# Side-chain choices in a minibinder for a 2'-5' RNA ligase

Target, a 2'-5' RNA ligase from Pseudomonadota (possibly one domain of it): MPTLLAQARADELQRHLARLTGHEQARVRPYGKHLLIQMHRGDDVDTVARLTELARNRYTAAFRSHTGRWEPLPINGDLAQAADSVATLLAPFLTAE

Starting minibinder, 83 residues: NELERILAVLMGDDDSVDALMRLARKLYRISRRSGVMMRFLAFIRRLIRMARRSKSPRRSRRLRKAAQELMQNVAIFLIRQQQ

Predicted complex (target, then binder):
């Protein structure tokens, strides 16, 4: 079960993504040291990316490839910086439908 | 510089498979020392190849647009890192 801190981090990332993308379809779920970024597209939920906490307020990121494997992104920063970089690099996968 | 020239071409009207492949190769050359970026660019090239193989003009256009936008964003990301 996620801790209160993990859920707070997820909610913060979700707010960053909403601001950065201009829509509310990106939802964030905590999973261990990860924050999973999921696009809700009608009845489908696509996990497109994740942030991973390497240290206090230091994140790296990965995207989910078409084969279902996690592939690293060249991202390292605090939560806001990582969110901005993900929204930049993966913009086409974070658009509303 | 070269990244800015690549971005300018990516912002233009030519989203043909051949044009996108040429631009992807240029981004590869610039990024050859970043294994992570090289793998992300390989993913983008796979999208371009899927667009070439697609029998659906609408799907091909969607894939080409996605690849073009991803490369624009790579160029922007790399420009920001130089500063």
């Amino acid at each position: 079960m996620p801790t209160l801190l993990a859920q707070a981090r997820a909610d913060e990332l979700q707010r960053h993504l909403a601001r950065l993308t201009g829509h509310e379809q990106a939802r964030v779920r905590p999973y261990g040291k990860h924050l999973l970024i999921q696009m809700h597209r009608g009845d489908d939920v696509d996990t497109v990316a994740r942030l991973t906490e390497l240290a206090r307020n230091r994140y790296t990121a990965a995207f989910r490839s078409h084969t279902g494997r996690w592939e690293p992104l060249p991202i390292n920063g605090d939560l806001a910086q990582a969110a901005d970089s993900v929204a930049t690099l993966l913009a086409p996968f974070l658009t509303a439908e | 510089n070269e990244l800015e020239r690549i971005l300018a071409v990516l912002m233009g009207d030519d989203d043909s498979v051949d044009a996108l492949m040429r631009l992807a190769r240029k981004l590869y050359r610039i990024s050859r020392r970043s294994g992570v970026m090289m793998r992300f660019l390989a993913f983008i090239r796979r999208l371009i190849r899927m667009a070439r193989r697609s029998k659906s003009p609408r799907r091909s256009r969607r894939l080409r647009k996605a690849a073009q936008e991803l490369m624009q964003n790579v160029a922007i990301f790399l420009i920001r890192q130089q500063q």

The site is a hydrophobic patch formed by target residues Phe63, Pro72, Leu73, Pro74, Leu89, Leu90, Pro92 and Phe93, with polar groups supplied by His66, Glu71, Asp84, Ser85 and Thr88. The binder covers it with helices 3 and 4.

All structures here are computed, so read every binding effect as a prediction, not a measurement. Each variant makes replacements in the current lead, meaning the best binder so far.

## Variant 1: F77M

Modeling suggests that the binder loses affinity with F77M. Phe77, on binder helix 4, rests against target Pro74 and Leu89, whereas the methionine variant cannot be placed reliably. A flexible chain is probably a poor substitute for the broad, rigid ring. The starting design remains the lead.

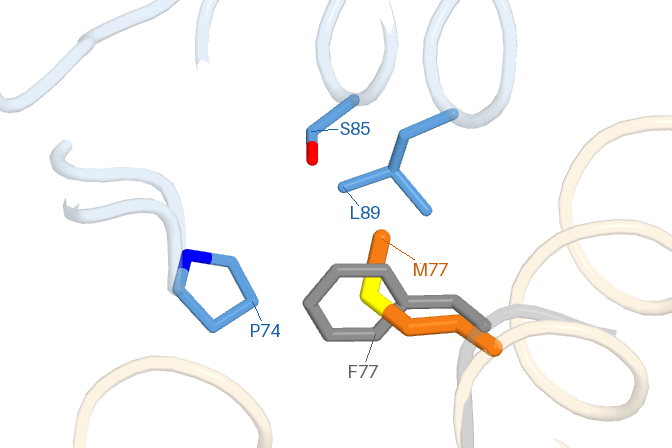
F77M near target Pro74, Ser85 and Leu89, with the old side chain gray, the new one orange and target residues blue. Each close-up shows one of several predicted models, with close polar atoms joined by dashes; the description keeps to bonds found in a majority of the models.

## Variant 2: R46Q

Compared with the current lead, the binder carrying R46Q shows essentially no change in predicted affinity. At this helix 3 position, arginine and glutamine both just graze target His66, so the positive charge seems to contribute little. The replacement is not kept.

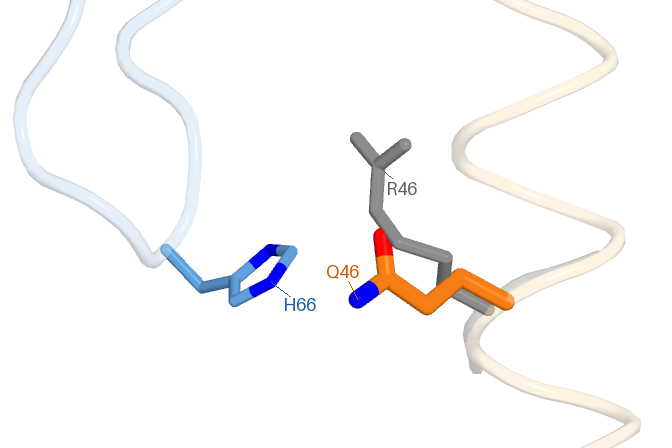
R46Q beside target His66.

## Variant 3: R46D

Incorporating R46D is expected to boost affinity. Aspartate gives up the marginal contact with target His66 and makes no consistent new one, so the contacts do not explain the gain. Since neutral glutamine makes no clear difference, the negative charge or shorter side chain may be what helps. R46D is carried forward.

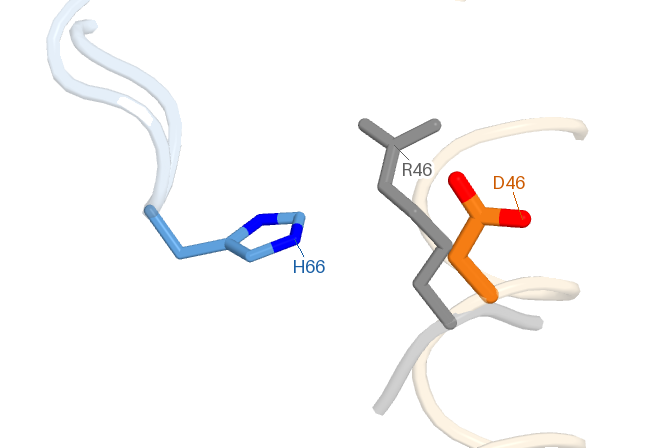
R46D beside target His66.

## Variant 4: F43L and R80H

The calculations place F43L with R80H far below the current lead. In the lead, Phe43 on helix 3 nestles against target Phe63, His66 and Phe93, while Arg80 on helix 4 forms a salt bridge to target Asp84 and a hydrogen bond to Thr88.

The variant has no dependable bound model. Leucine lacks the aromatic face, and histidine is shorter than arginine and mostly neutral, so either could be responsible. Neither is kept.

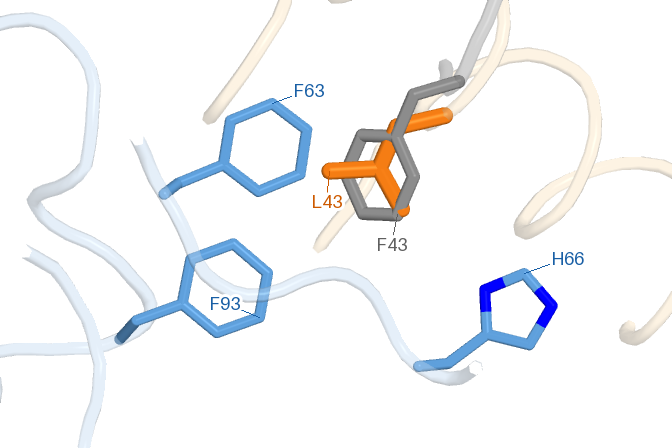
F43L among target Phe63, His66 and Phe93.

## Variant 5: M37V and F40Y

With M37V and F40Y together, modeling suggests a large loss of affinity. Both sit on binder helix 3, where Met37 meets target Pro74 and Phe40 lies against target Phe63, Leu73, Leu89 and Leu90.

How the variant docks is uncertain. Valine may lack reach, and tyrosine may push a hydroxyl into nonpolar surroundings, but the effects cannot be separated. The lead stands.

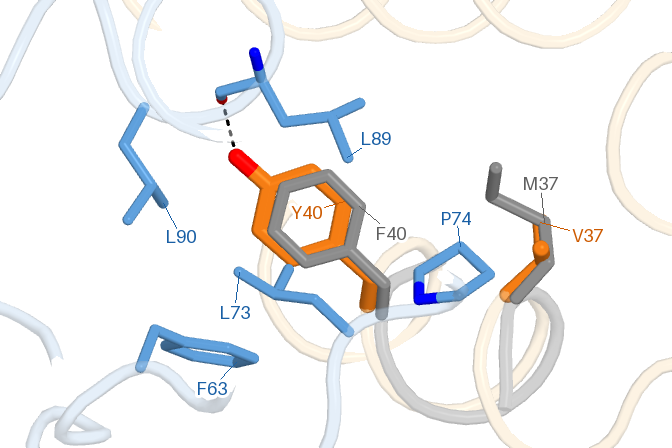
F40Y and M37V with target Phe63, Leu73, Pro74, Leu89 and Leu90.

## Variant 6: F43W and L70S

Relative to the current lead, the binder carrying F43W and L70S shows lower predicted affinity. Trp43 keeps the contacts with target Phe63 and Phe93 and now hydrogen-bonds to target His66. On binder helix 4, however, Leu70 covers target Pro92 and Phe93, which serine hardly reaches.

Lost nonpolar packing may outweigh the new bond, though tryptophan is not tested alone. Both replacements are dropped.

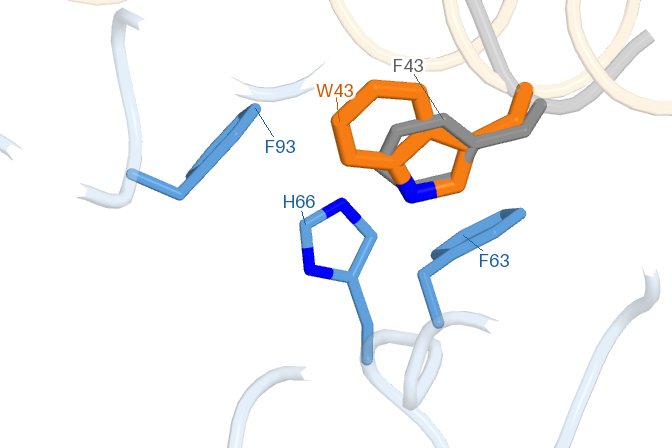
F43W among target Phe63, His66 and Phe93.

## Variant 7: L47I and M71L

Introducing L47I and M71L is predicted to raise affinity. Neither binder position, on helices 3 and 4 respectively, holds a lasting contact with the target before or after, and binder Phe43 loses its packing against target His66.

The contacts offer no explanation, though a subtle change in how the binder's helices fit together is possible. Both replacements join R46D in the lead, with their individual contributions unknown.

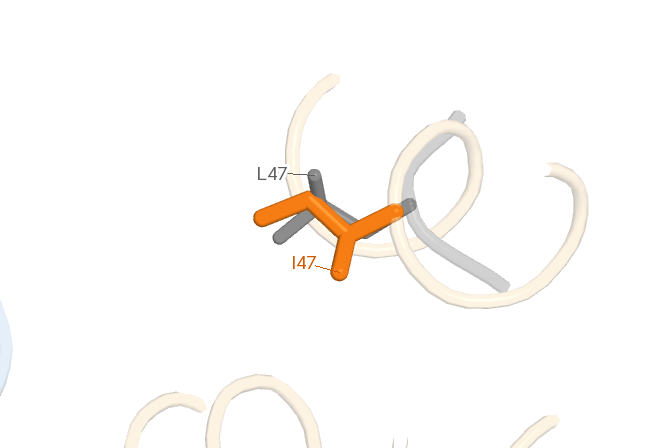
L47I, with no target residue close enough to draw.

## Variant 8: F40M

Computed against the target, F40M falls far below the current lead. Binder Phe40 spans target Phe63, Leu73, Leu89 and Leu90, and with methionine no convincing complex emerges. Hydrophobicity alone appears insufficient, and this cluster probably favors the shape of a plain phenyl ring. Phe40 stays.

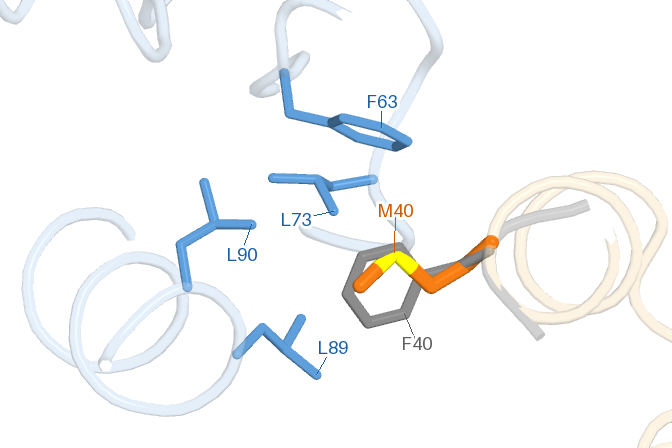
F40M facing target Phe63, Leu73, Leu89 and Leu90.

## Variant 9: D46S and N73E

Modeling indicates that the binder loses a great deal of affinity with D46S and N73E. In the lead, Asp46 only brushes target His66, while Asn73 on helix 4 lies against target Thr88 and hydrogen-bonds to its backbone.

The variant's placement is unresolved. A longer, charged glutamate may fit badly so near the target helix, but the favorable Asp46 is removed too, so the cause is ambiguous. The pair is discarded.

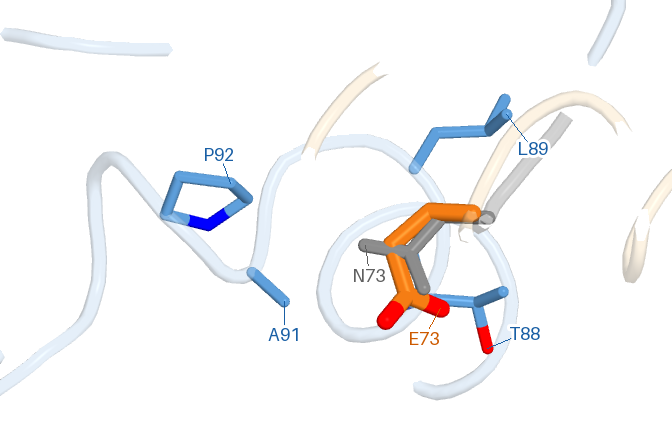
N73E near target Thr88, Leu89, Ala91 and Pro92.

## Variant 10: I76N and R80L

Against the current lead, the binder carrying I76N and R80L shows a steep drop in predicted affinity. On binder helix 4, Ile76 lightly touches target Thr88, and Arg80 bonds to target Asp84 and Thr88. Neither new side chain engages the target consistently, although binder Asp46 now settles against target His66.

Losing the arginine's polar bonds is a plausible cause, but I76N may contribute. The lead is unchanged.

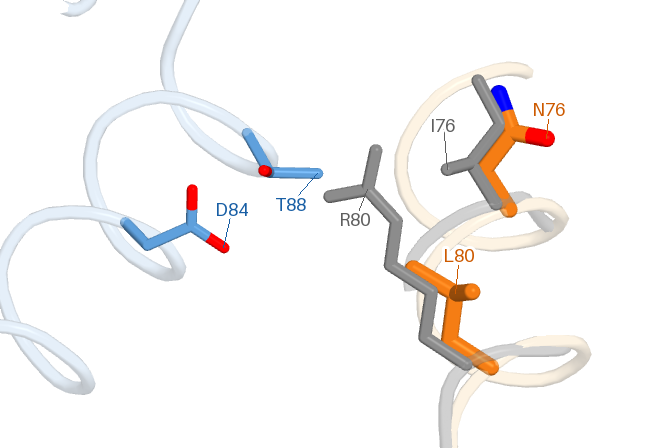
R80L and I76N opposite target Asp84 and Thr88.

## Variant 11: R80K

Incorporating R80K is expected to reduce affinity. Lysine preserves the salt bridge to target Asp84 but loses the hydrogen bond to target Thr88. Charge thus seems to be only part of the job: arginine's branched guanidinium group can serve both partners at once. Arg80 is retained.

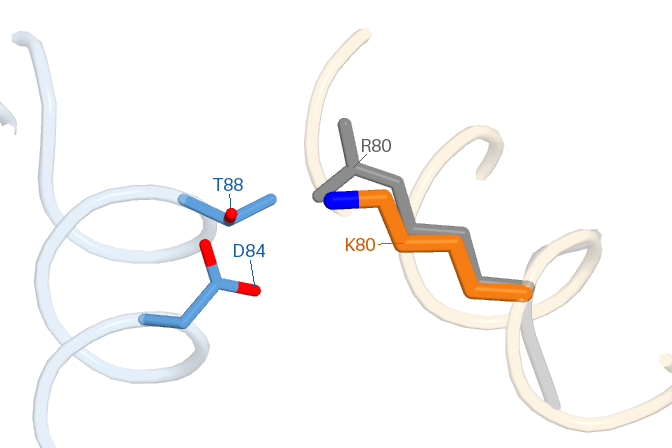
R80K opposite target Asp84 and Thr88.

## Variant 12: F43S

The prediction for F43S puts it far beneath the current lead. Binder Phe43 sits against the rings of target Phe63 and Phe93, and the serine variant yields no trustworthy docked structure. A small polar side chain presumably leaves that aromatic surface uncovered. Phe43 stays.

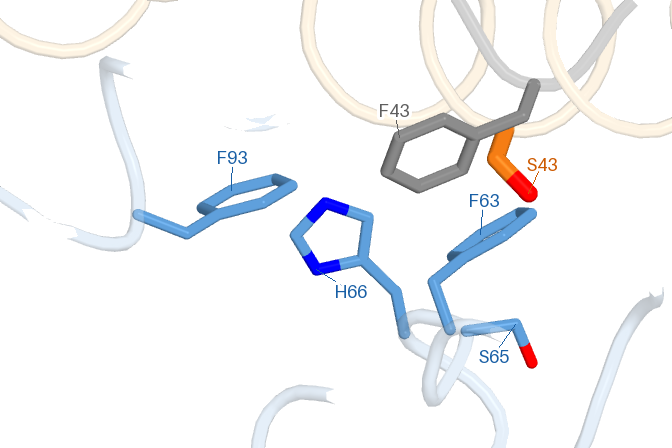
F43S with target Phe63, Ser65, His66 and Phe93.

## Variant 13: L70E

Modeling suggests that L70E costs the binder much of its affinity. Leucine contacts target Pro92 and Phe93, whereas glutamate keeps only Pro92. Besides the lost packing, there is probably a penalty for drawing a carboxylate out of water onto a nonpolar surface. The lead keeps Leu70.

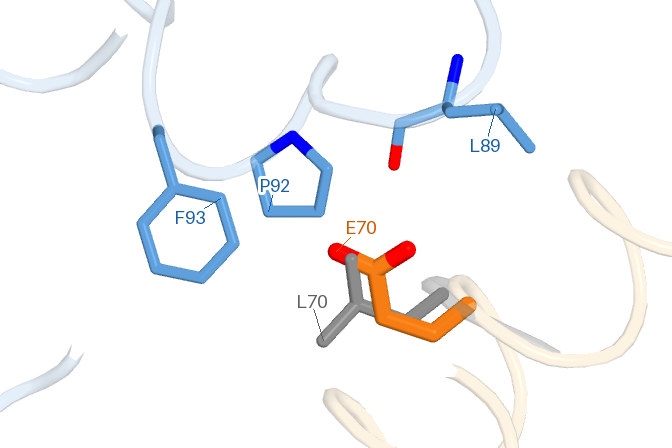
L70E near target Leu89, Pro92 and Phe93.

## Variant 14: M37S

Compared with the current lead, the M37S binder shows a large loss of computed affinity. Met37 leans on target Pro74, and with serine the binding arrangement becomes uncertain. A long nonpolar side chain may be needed to reach the proline, which would also fit the earlier variant containing M37V. Met37 remains.

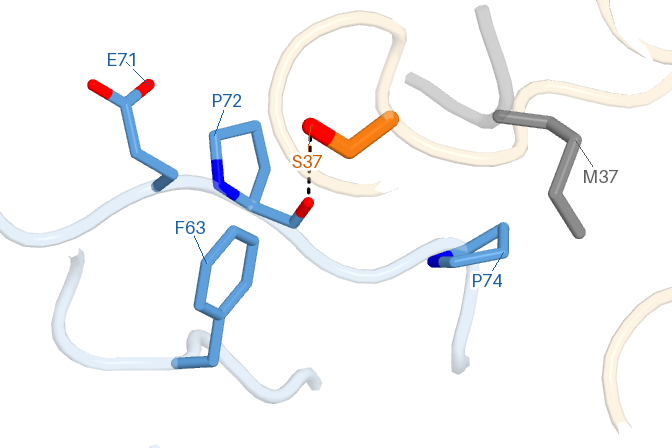
M37S with target Phe63, Glu71, Pro72 and Pro74.

## Variant 15: F40N and F77N

Combining F40N and F77N is predicted to reduce affinity sharply. The two binder rings converge on target Leu89 from different helices and together cover target Phe63, Leu73, Pro74 and Leu90. The model cannot position the variant with confidence. Small amides likely suit this greasy surface poorly, and both phenylalanines are kept.

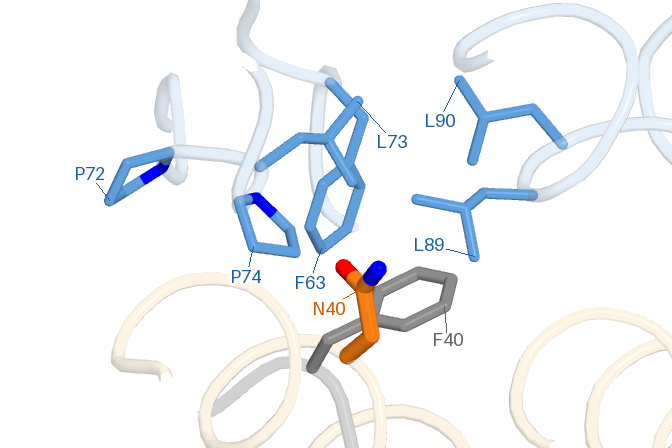
F40N, with the variant laid onto the earlier design's pose, near target Phe63, Leu73, Leu89 and Leu90.

## Variant 16: N73G

The calculations place N73G far above the current lead. Glycine gives up the asparagine's hydrogen bond to the backbone of target Thr88 and only skims Thr88 and Leu89. Elsewhere, though, binder Ile76 now packs against target Thr88, and binder Phe43 regains target His66.

Removing the side chain may let the surfaces seat more closely, which would also fit the poor result of the variant containing the larger Glu73. That fit apparently outweighs both the lost bond and glycine's usual cost in a helix. N73G joins the lead.

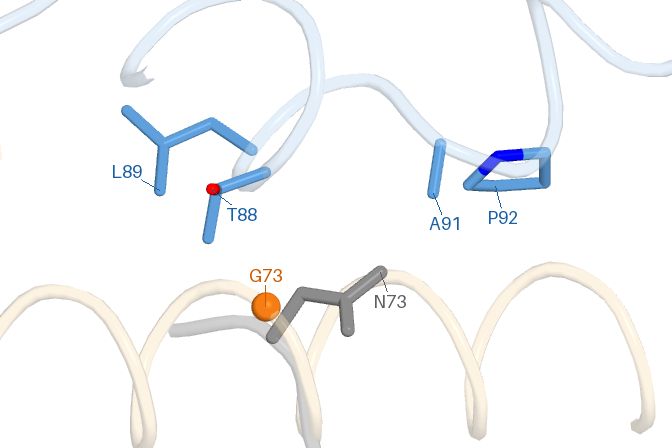
N73G near target Thr88, Leu89, Ala91 and Pro92.

## Variant 17: F77R

Modeling points to a large loss of affinity with F77R. In the current lead, Phe77 contacts target Pro74, Ser85 and Leu89. Arginine still lies against Leu89 and makes hydrogen bonds to Ser85 and the Pro74 backbone. These probably cannot repay the loss of ring packing and the partial burial of a charge. Phe77 is retained.

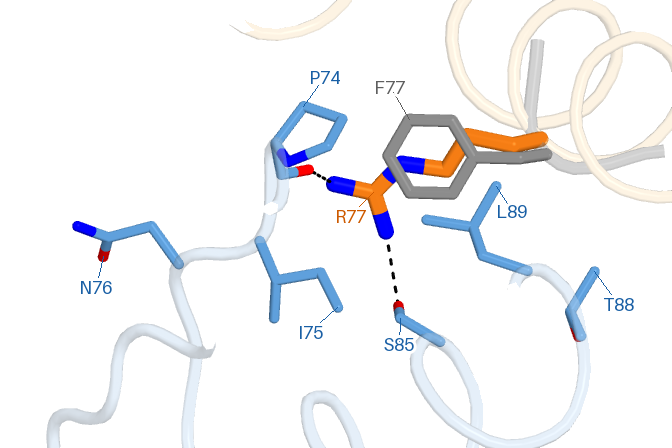
F77R among target residues including Pro74, Ser85 and Leu89.

## The best design and what this target wants

The best design carries R46D, L47I, M71L and N73G. It is predicted to bind far better than the start, and its interface is modeled with confidence.

Final sequence: NELERILAVLMGDDDSVDALMRLARKLYRISRRSGVMMRFLAFIRDIIRMARRSKSPRRSRRLRKAAQELLQGVAIFLIRQQQ

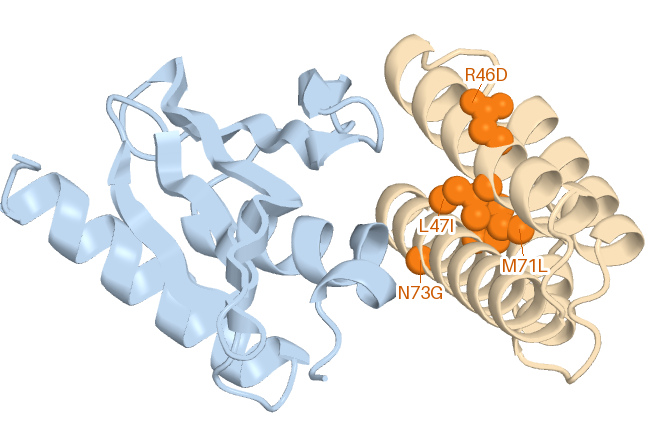
The final complex, with the target pale blue, the binder pale orange and side chains that differ from the start as orange spheres.

The predictions favor an aromatic core on the binder: Phe40 against target Phe63 and the neighboring leucines, Phe43 against target Phe63 and Phe93, and Phe77 against target Pro74 and Leu89. Around it they favor sizable nonpolar side chains, with binder Met37 on target Pro74 and binder Leu70 on target Pro92. At binder position 80 they prefer arginine, which reaches both Asp84 and Thr88 of the target.

They also favor glycine at binder position 73, facing the target helix, and aspartate at 46. The binder's Ile47 and Leu71 are favored as a pair, for reasons the contacts do not reveal.

The modeled results argue against methionine in place of the rings at binder positions 40 and 77, and against small polar or charged residues over the hydrophobic patch. They also caution against giving up packing for hydrogen bonds, since close nonpolar fit appears to matter more at the center of this site.